Shaping a nanobody against a Claviceps cyanovirin-N domain protein

The starting design is a nanobody that rests all three CDR loops, and part of its framework, against a cyanovirin-N domain-containing protein from Claviceps. Every structure here is modeled, and every effect on binding is a prediction rather than a measurement.

Target sequence: MSFSITSQNIHLREAHLLYASCLDSEGNWQDCSFDLNDCLGNDNGSFVWDGDNFMDTAANMELDGSVLTATLLDNDGEPVGPRSIDLNERITNSNGQLMFVYYA

Starting nanobody: EVQLVESGGGVVQPGGSLRLSCAASGFTDSSNKMYWYRQAAGIERELIAAIFNSGSRQYVDSVKGRFTISRDNSENTMYLQMNSLRAEDTGLYYCARRERIYTGGGTYYTEPSWGQGTLVTVSS

In silico complex, binder last:
Amino acid sequence: MSFSITSQNIHLREAHLLYASCLDSEGNWQDCSFDLNDCLGNDNGSFVWDGDNFMDTAANMELDGSVLTATLLDNDGEPVGPRSIDLNERITNSNGQLMFVYYA
Amino acid sequence: EVQLVESGGGVVQPGGSLRLSCAASGFTDSSNKMYWYRQAAGIERELIAAIFNSGSRQYVDSVKGRFTISRDNSENTMYLQMNSLRAEDTGLYYCARRERIYTGGGTYYTEPSWGQGTLVTVSS
């Protein structure tokens, strides 16, 4: 569940690509990335899981540990923020790979 | 009316292969994001593979290296190539898709739409 506990060098590239070195089941570090545009959206100025392309309406993306912060546009097109979301909620380290957790 | 129709299930021996298909129709959004789930008897449905709008793919560890998800966007069809099948892969296989909803500030997705499933039985 919480990827950050078993990962190091956690950072963003290009504002939307999550990078980390993730510990696998054999104790080896694997370089991993995940495109947050594949799993995050923006609903009226708030981050939402099970969305996509959050950066299309976001600016000033920063990552502190596992917490992503950005300014988001609301439904009127007005910037609101900062807004935060903890990536540990739905991003996991699965055997040295960053994965999005789906609920069925 | 939205529809998802799975096909390609059957009976195979361990080590065998099957290719599942999922034909989607009636969706009005442009999302290419689709999912494969499976359900063994007496347990809840589990996600096994996803293909994202970026074209990136995700697999659970139990199928990684053996199953491949792919999508033919021109046919609105998703596939699951299943190789090196094992007895524990036996189950009902569902495809799923969520409809993308656009808002003034972004997008979100509906609850999944499901197909009826296609049965895969792996037995010697």
């Amino acid at each position: 569940m919480s990827f950050s506990i078993t990962s190091q060098n956690i950072h963003l590239r290009e504002a939307h690509l999550l990078y980390a070195s993730c510990l696998d089941s054999e104790g080896n570090w694997q370089d991993c990335s995940f495109d947050l545009n594949d799993c995050l959206g923006n609903d009226n100025g708030s981050f939402v899981w099970d969305g996509d392309n959050f950066m299309d309406t976001a600016a000033n993306m920063e990552l502190d540990g596992s917490v992503l912060t950005a300014t988001l546009l609301d439904n009127d097109g007005e910037p609101v923020g900062p807004r935060s979301i903890d990536l540990n909620e739905r991003i996991t380290n699965s055997n040295g790979q960053l994965m999005f957790v789906y609920y069925a | 009316e939205v529809q998802l129709v799975e096909s390609g299930g059957g009976v195979v021996q361990p080590g065998g292969s099957l290719r599942l298909s999922c034909a989607a129709s009636g969706f009005t959004d442009s999302s290419n994001k689709m999912y494969w789930y499976r359900q063994a008897a007496g347990i809840e449905r589990e996600l096994i593979a996803a293909i994202f709008n970026s074209g990136s793919r995700q697999y659970v560890d139990s199928v990684k290296g053996r199953f491949t998800i792919s999508r033919d966007n021109s046919e609105n069809t998703m596939y699951l190539q299943m190789n090196s099948l094992r007895a524990e892969d036996t189950g009902l296989y569902y495809c799923a898709r969520r409809e993308r909803i656009y808002t003034g500030g972004g997008t979100y997705y509906t609850e999944p739409s499901w197909g009826q499933g296609t049965l895969v039985t792996v037995s010697s």

Numbering runs sequentially along each chain and follows no antibody scheme. In CDR2, binder Phe52 lies against target Phe34, Asp38 and Tyr102, while binder Ser54 and Gln58 supply hydrogen bonds nearby. Lys33 of CDR1 bonds to the target backbone at Asp38 and Gly51. CDR3 spreads over a polar surface that includes target Asn42, Asp52, Thr57 and Asn75. Each step modifies the template, meaning the best design so far.

Would Gln58→Met leave the binder holding the target any differently from the template? Yes, far more weakly, by prediction. The glutamine touches target Met99 and Phe100 and hydrogen-bonds to the Phe100 backbone. Methionine has similar reach but no amide to make that bond, which may be why the variant finds no reliable placement.

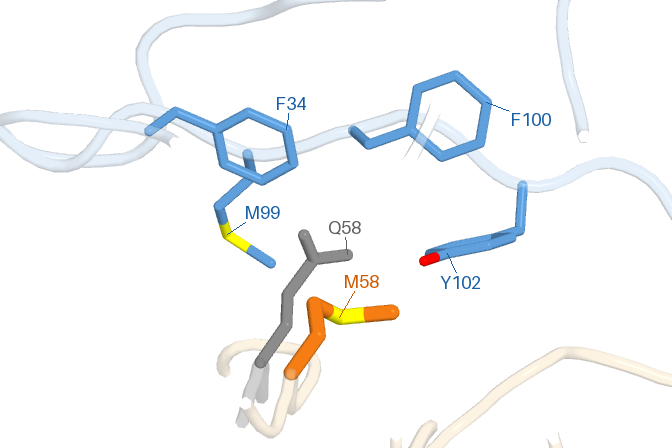
Gln58→Met near target Phe34, Met99, Phe100 and Tyr102, with the old side chain gray, the new one orange and target residues blue. Only one of the repeated predictions is pictured each time, with dashes for its possible hydrogen bonds; the text counts only contacts that most of the models share.

Does the Ser56→Glu variant gain or lose affinity? It loses a great deal of predicted affinity. This CDR2 serine only grazes target Asp38, yet with glutamate the model cannot settle on a complex. A longer, negatively charged side chain probably meets repulsion from the aspartate.

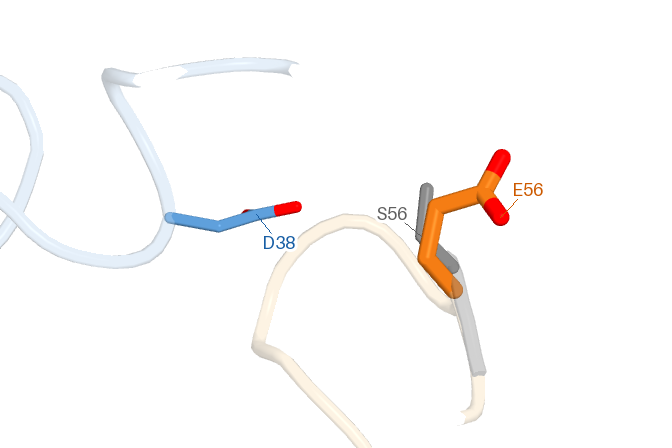
Ser56→Glu beside target Asp38.

Quick check on Gly104→Gln: gain, loss, or wash? A wash in the model. The CDR3 glycine bonds through its backbone to target Asn75, whereas glutamine leans against target Asn75 and Gly77. The trade appears even, and the template keeps glycine.

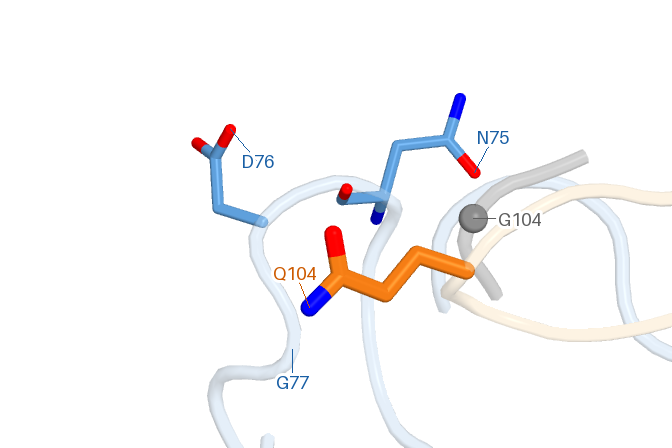
Gly104→Gln with target Asn75, Asp76 and Gly77.

In which direction does Ser54→Gly + Tyr59→Met + Arg100→Lys + Gly105→Ala push binding? Steeply downward, as computed. In the template, Ser54 bonds to target Asp38, Tyr59 brushes target Met99, Arg100 forms a salt bridge with target Asp52, and the Gly105 backbone bonds to target Asn42, Thr57 and Asn75. The variant has no dependable bound arrangement, and this step alone cannot assign blame.

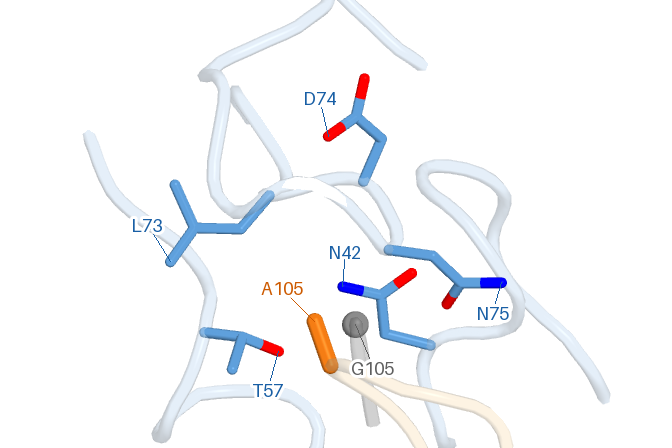
Gly105→Ala with target Asn42, Thr57 and Leu73 to Asn75.

Would Gly105→Arg help or hurt the interaction? It is predicted to hurt. Arginine keeps the backbone bond to target Thr57 and rests on target Asp74 and Asn75, but gives up glycine's bonds to Asn42 and Asn75. Binder Gly104 and Tyr109 also lose backbone bonds to the target, suggesting that the loop shifts to accommodate it.

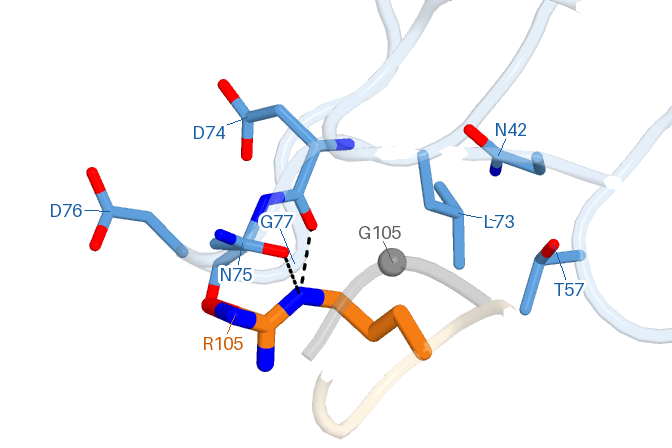
Gly105→Arg among target Asn42, Thr57, Asp74 and Asn75.

Does Ser54→Gly alone leave binding unchanged? No, predicted binding falls sharply, and the nanobody's position becomes uncertain. Glycine lacks the hydroxyl that bonds to target Asp38 and may also loosen CDR2. This substitution could account for the earlier four-part loss, though that does not clear the other three.

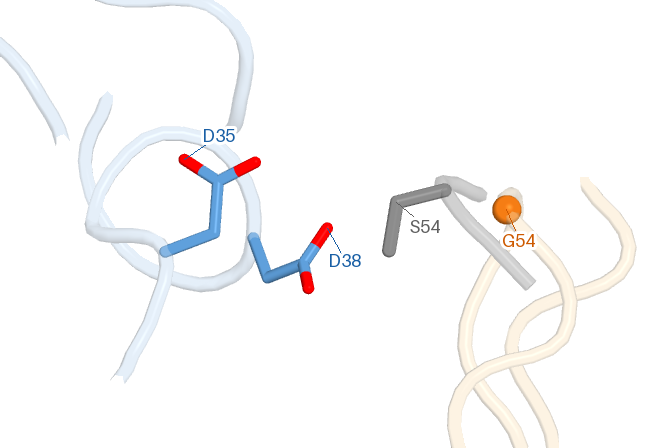
Ser54→Gly near target Asp35 and Asp38.

Would Tyr35→Arg + Ala50→Gln + Thr103→Val + Tyr108→Leu make the nanobody bind any differently? Yes, more strongly in the model, and all four enter the template. Binder Gln50 bonds to the backbone of target Phe100, where alanine touched target Tyr102. Binder Leu108 settles against target Asp43 and Val48, where tyrosine made only glancing contact. Binder Arg35 still meets target Tyr102, and Val103 stays peripheral.

Elsewhere, binder Gln58 gains contact with target Phe34 and a bond to the Leu98 backbone, and binder Asp61 bonds to target Asn95, while some packing on target Phe100 and Tyr102 is lost. No single substitution can take the credit.

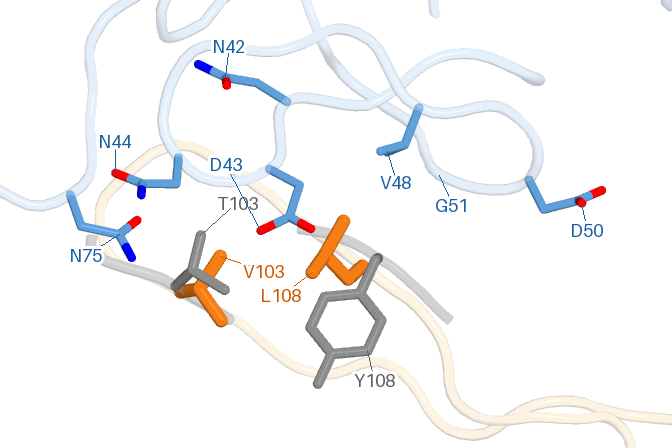
Tyr108→Leu and Thr103→Val with target Asn42, Asp43, Val48 and Asn75.

Does Thr107→Ser gain or lose affinity against this template? Neither; computed affinity is conserved. Threonine sits lightly against target Gly41, Asn42, Gly51 and Asp52, while serine hydrogen-bonds to Asp52. The methyl group seems dispensable, but with no clear gain threonine stays.

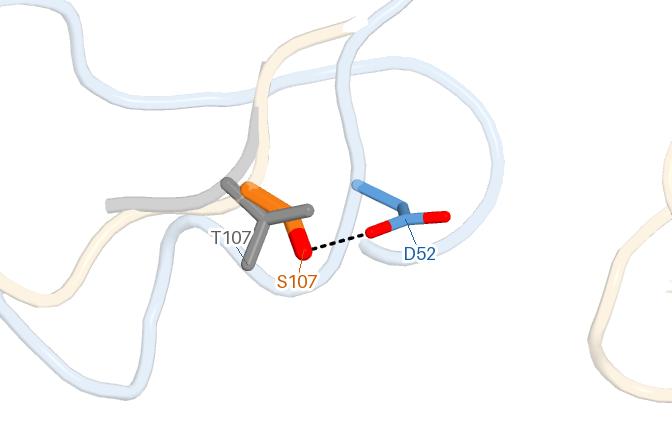
Thr107→Ser beside target Asp52.

Is Phe52→Asp a gain, a loss, or a wash? A large predicted loss, with no convincing complex. The ring now lies against target Phe34, Asp38 and Phe100. Aspartate removes that aromatic packing and brings a negative charge toward Asp38, and both probably cost.

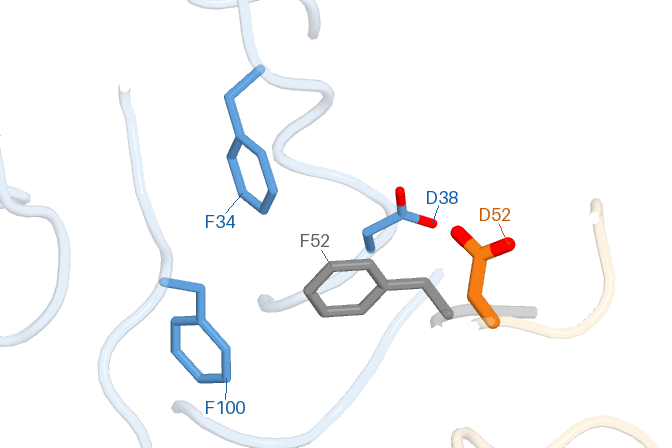
Phe52→Asp, overlaid on the template's bound position, with target Phe34, Asp38 and Phe100.

Which way does Ser56→Gly + Gly106→Tyr + Leu108→Pro + Tyr109→Phe move binding? Far downward, by prediction. Binder Tyr106 reaches target Asn42, Thr57, Asp74 and Asn75, much more than glycine did. However, Pro108 gives up most of leucine's packing, Phe109 lacks the hydroxyl for bonding to target Asp52, and Gly56 makes no lasting contact. Binder Gly105 also loses its bond to target Thr57. These losses may together outweigh the added ring.

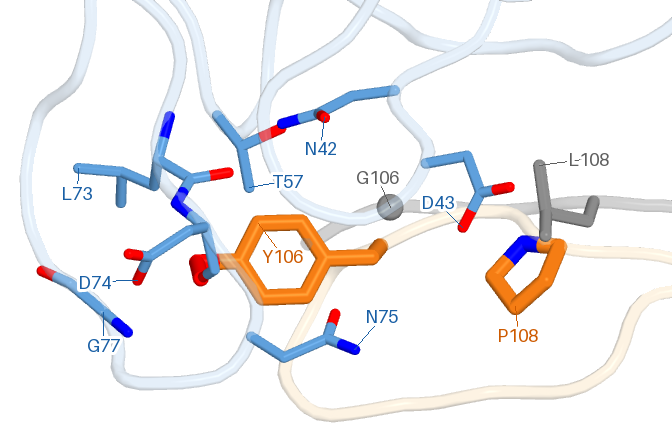
Gly106→Tyr and Leu108→Pro with target Asn42, Asp43, Thr57, Asp74 and Asn75.

Would Gln50→Leu help or hurt? Neither, really, in the model. The bond to the target Phe100 backbone disappears, as do the recently gained contacts of binder Gln58 and Asp61. In possible compensation, binder Leu47 meets target Tyr102 and the binder Ser54 backbone bonds to target Asp38. Gln50 stays, though it appears replaceable.

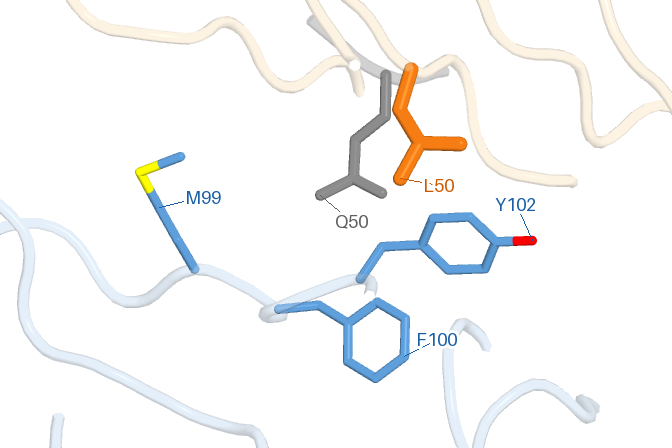
Gln50→Leu near target Met99, Phe100 and Tyr102.

Does Arg35→Trp leave binding unchanged? Yes, essentially unchanged as computed, so arginine remains. Either side chain lies against target Tyr102, suggesting that this CDR1 contact needs no charge. At target Asp52, a bond from binder Asn53 is lost and packing from binder Thr107 appears.

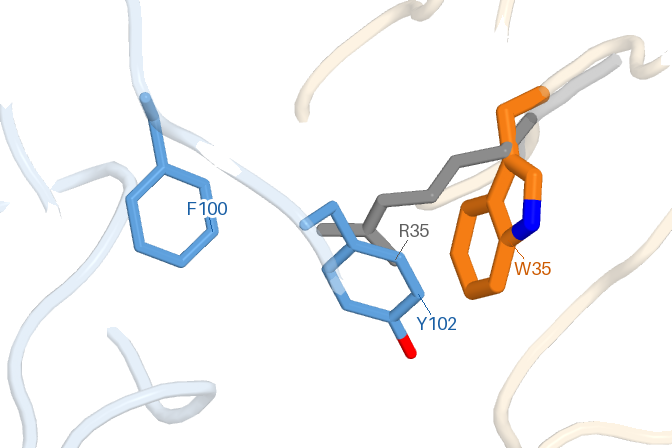
Arg35→Trp with target Phe100 and Tyr102.

Would Ser54→Leu change how the nanobody binds? Yes, it is expected to bind far more weakly, and it cannot be placed with any certainty. Leucine cannot reproduce serine's bond to target Asp38. Since both a smaller and a larger replacement fare badly, the hydroxyl is probably what matters.

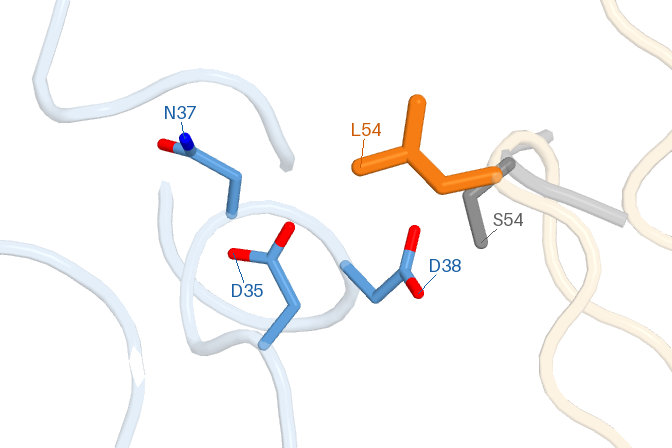
Ser54→Leu with target Asp35, Asn37 and Asp38.

Does the Phe52→Tyr variant gain or lose affinity? It loses heavily in the prediction, and no trustworthy complex emerges. Tyrosine keeps the ring and adds only a hydroxyl. The site formed by target Phe34, Asp38 and Phe100 may have no room for that group, or may bury it without a partner.

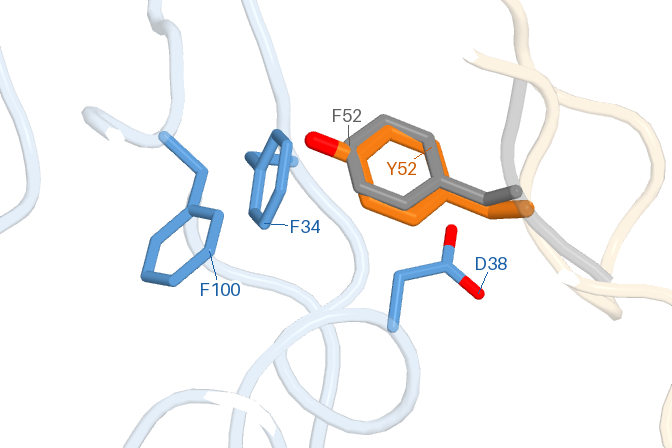
Phe52→Tyr among target Phe34, Asp38 and Phe100.

Quick check on Arg35→Tyr: gain, loss, or wash? A predicted gain, so the original tyrosine returns to the template. Arginine rests on target Tyr102, while tyrosine now has no consistent target contact, so the contacts do not explain the improvement. A beneficial group of substitutions can evidently contain one worth undoing.

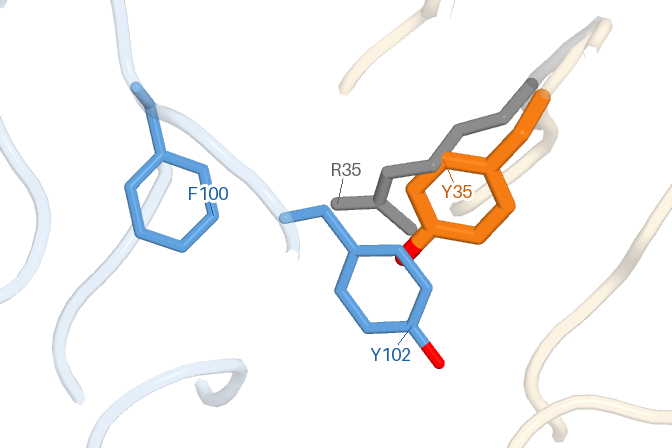
Arg35→Tyr near target Phe100 and Tyr102.

In which direction does Gly104→Leu + Gly105→Tyr + Gly106→Ile + Pro112→Thr push binding? Strongly downward in the model. Binder Leu104 still only skims target Asn75, Tyr105 swaps a backbone bond for packing on target Thr57, Asn75 and Gly77, Ile106 meets target Asp43, and Thr112 bonds to target Tyr102. Binder Tyr35 and Arg100 regain contacts, but Tyr59 and Val60 lose theirs with target Gln97 and Met99. The contacts give no clear cause; replacing three consecutive glycines and a proline may strain CDR3.

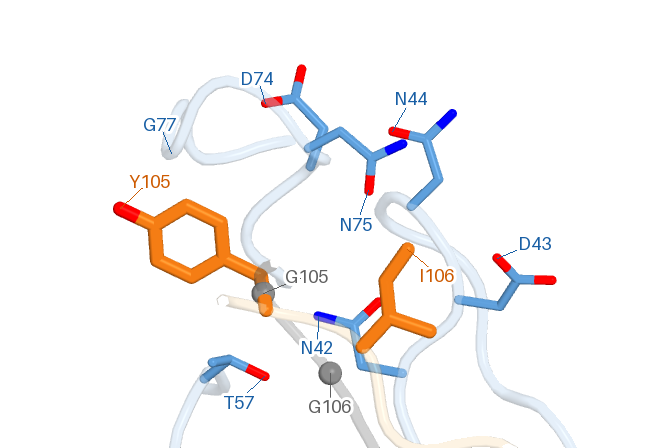
Gly105→Tyr and Gly106→Ile with target Asp43, Thr57, Asn75 and Gly77.

Would Lys33→Asn + Gln58→Val + Tyr59→Met + Gly105→Ser help or hurt? It is predicted to hurt badly, leaving no well-defined complex. In the template, Lys33 forms a salt bridge with target Asp52 on top of its bonds to the target backbone, and Gln58 bonds to the backbone of target Leu98 and Phe100. Binder Tyr59 and Gly105 use their own backbones to bond to target Gln97 and Thr57. Shortening the lysine and glutamine is a plausible cause, but neither change is isolated.

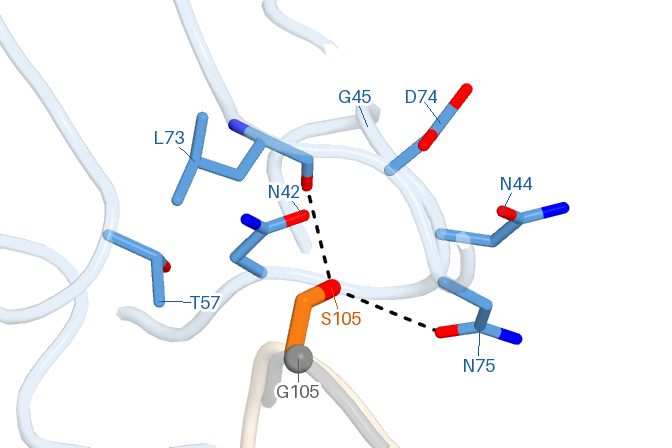
Gly105→Ser with target Asn42, Thr57 and Leu73 to Asn75.

Does Gly105→Tyr alone leave binding unchanged? No, predicted binding goes up, and the template adopts it. Glycine's backbone bond to target Thr57 gives way to a ring lying against target Thr57, Leu73 and Gly77, and binder Thr107 gains bonds to the backbone of target Asn42 and Asp52. A flat, neutral ring seems to suit this patch better than arginine did in an earlier template. The loss when Tyr105 came in a group therefore points to its companions, or to the combination.

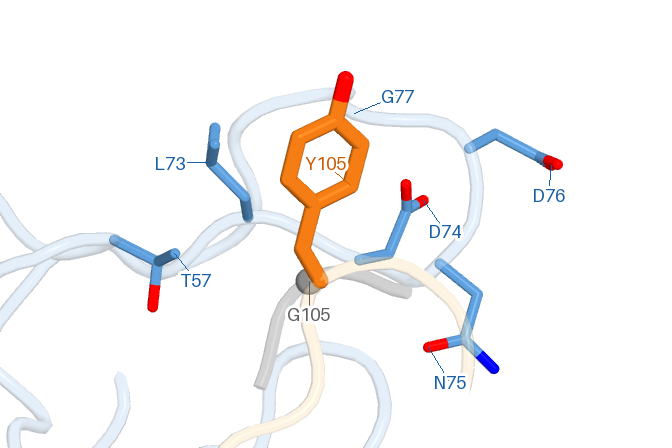
Gly105→Tyr with target Thr57 and Leu73 to Gly77.

This design is the best overall and is predicted to bind far better than the start, with a confidently modeled interface. It carries Ala50→Gln + Thr103→Val + Gly105→Tyr + Tyr108→Leu.

Final nanobody: EVQLVESGGGVVQPGGSLRLSCAASGFTDSSNKMYWYRQAAGIERELIAQIFNSGSRQYVDSVKGRFTISRDNSENTMYLQMNSLRAEDTGLYYCARRERIYVGYGTLYTEPSWGQGTLVTVSS

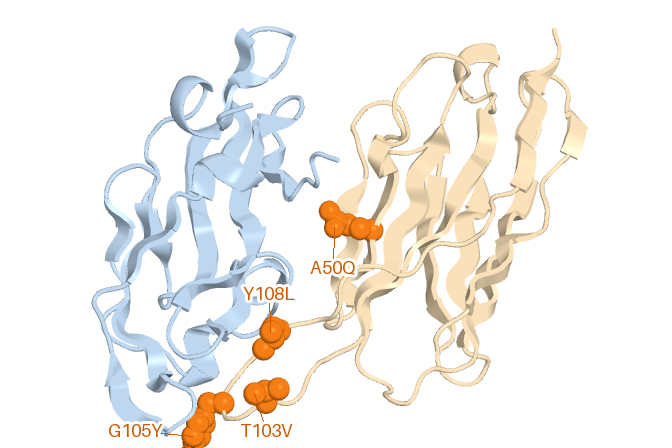
The final complex, with the target pale blue, the binder pale orange and side chains that differ from the start as orange spheres.

The predictions favor a binder with a precisely matched CDR2: phenylalanine at 52 against target Phe34 and Phe100, a small hydroxyl at 54 for target Asp38, and glutamine at 58 to bond with the target backbone. In CDR3 they favor tyrosine at 105, with its flanking glycines retained. Binder Lys33, Thr107, Leu108 and Tyr109 cover the acidic surface around target Asp43 and Asp52, although their individual importance is less certain. Binder positions 50, 104 and 107 each tolerate an alternative, and 35 accepts several large residues, with tyrosine preferred.

The predictions argue against acidic side chains near target Asp38, even an added hydroxyl on binder Phe52, arginine at binder position 105, and filling the whole glycine stretch of CDR3 with bulky residues.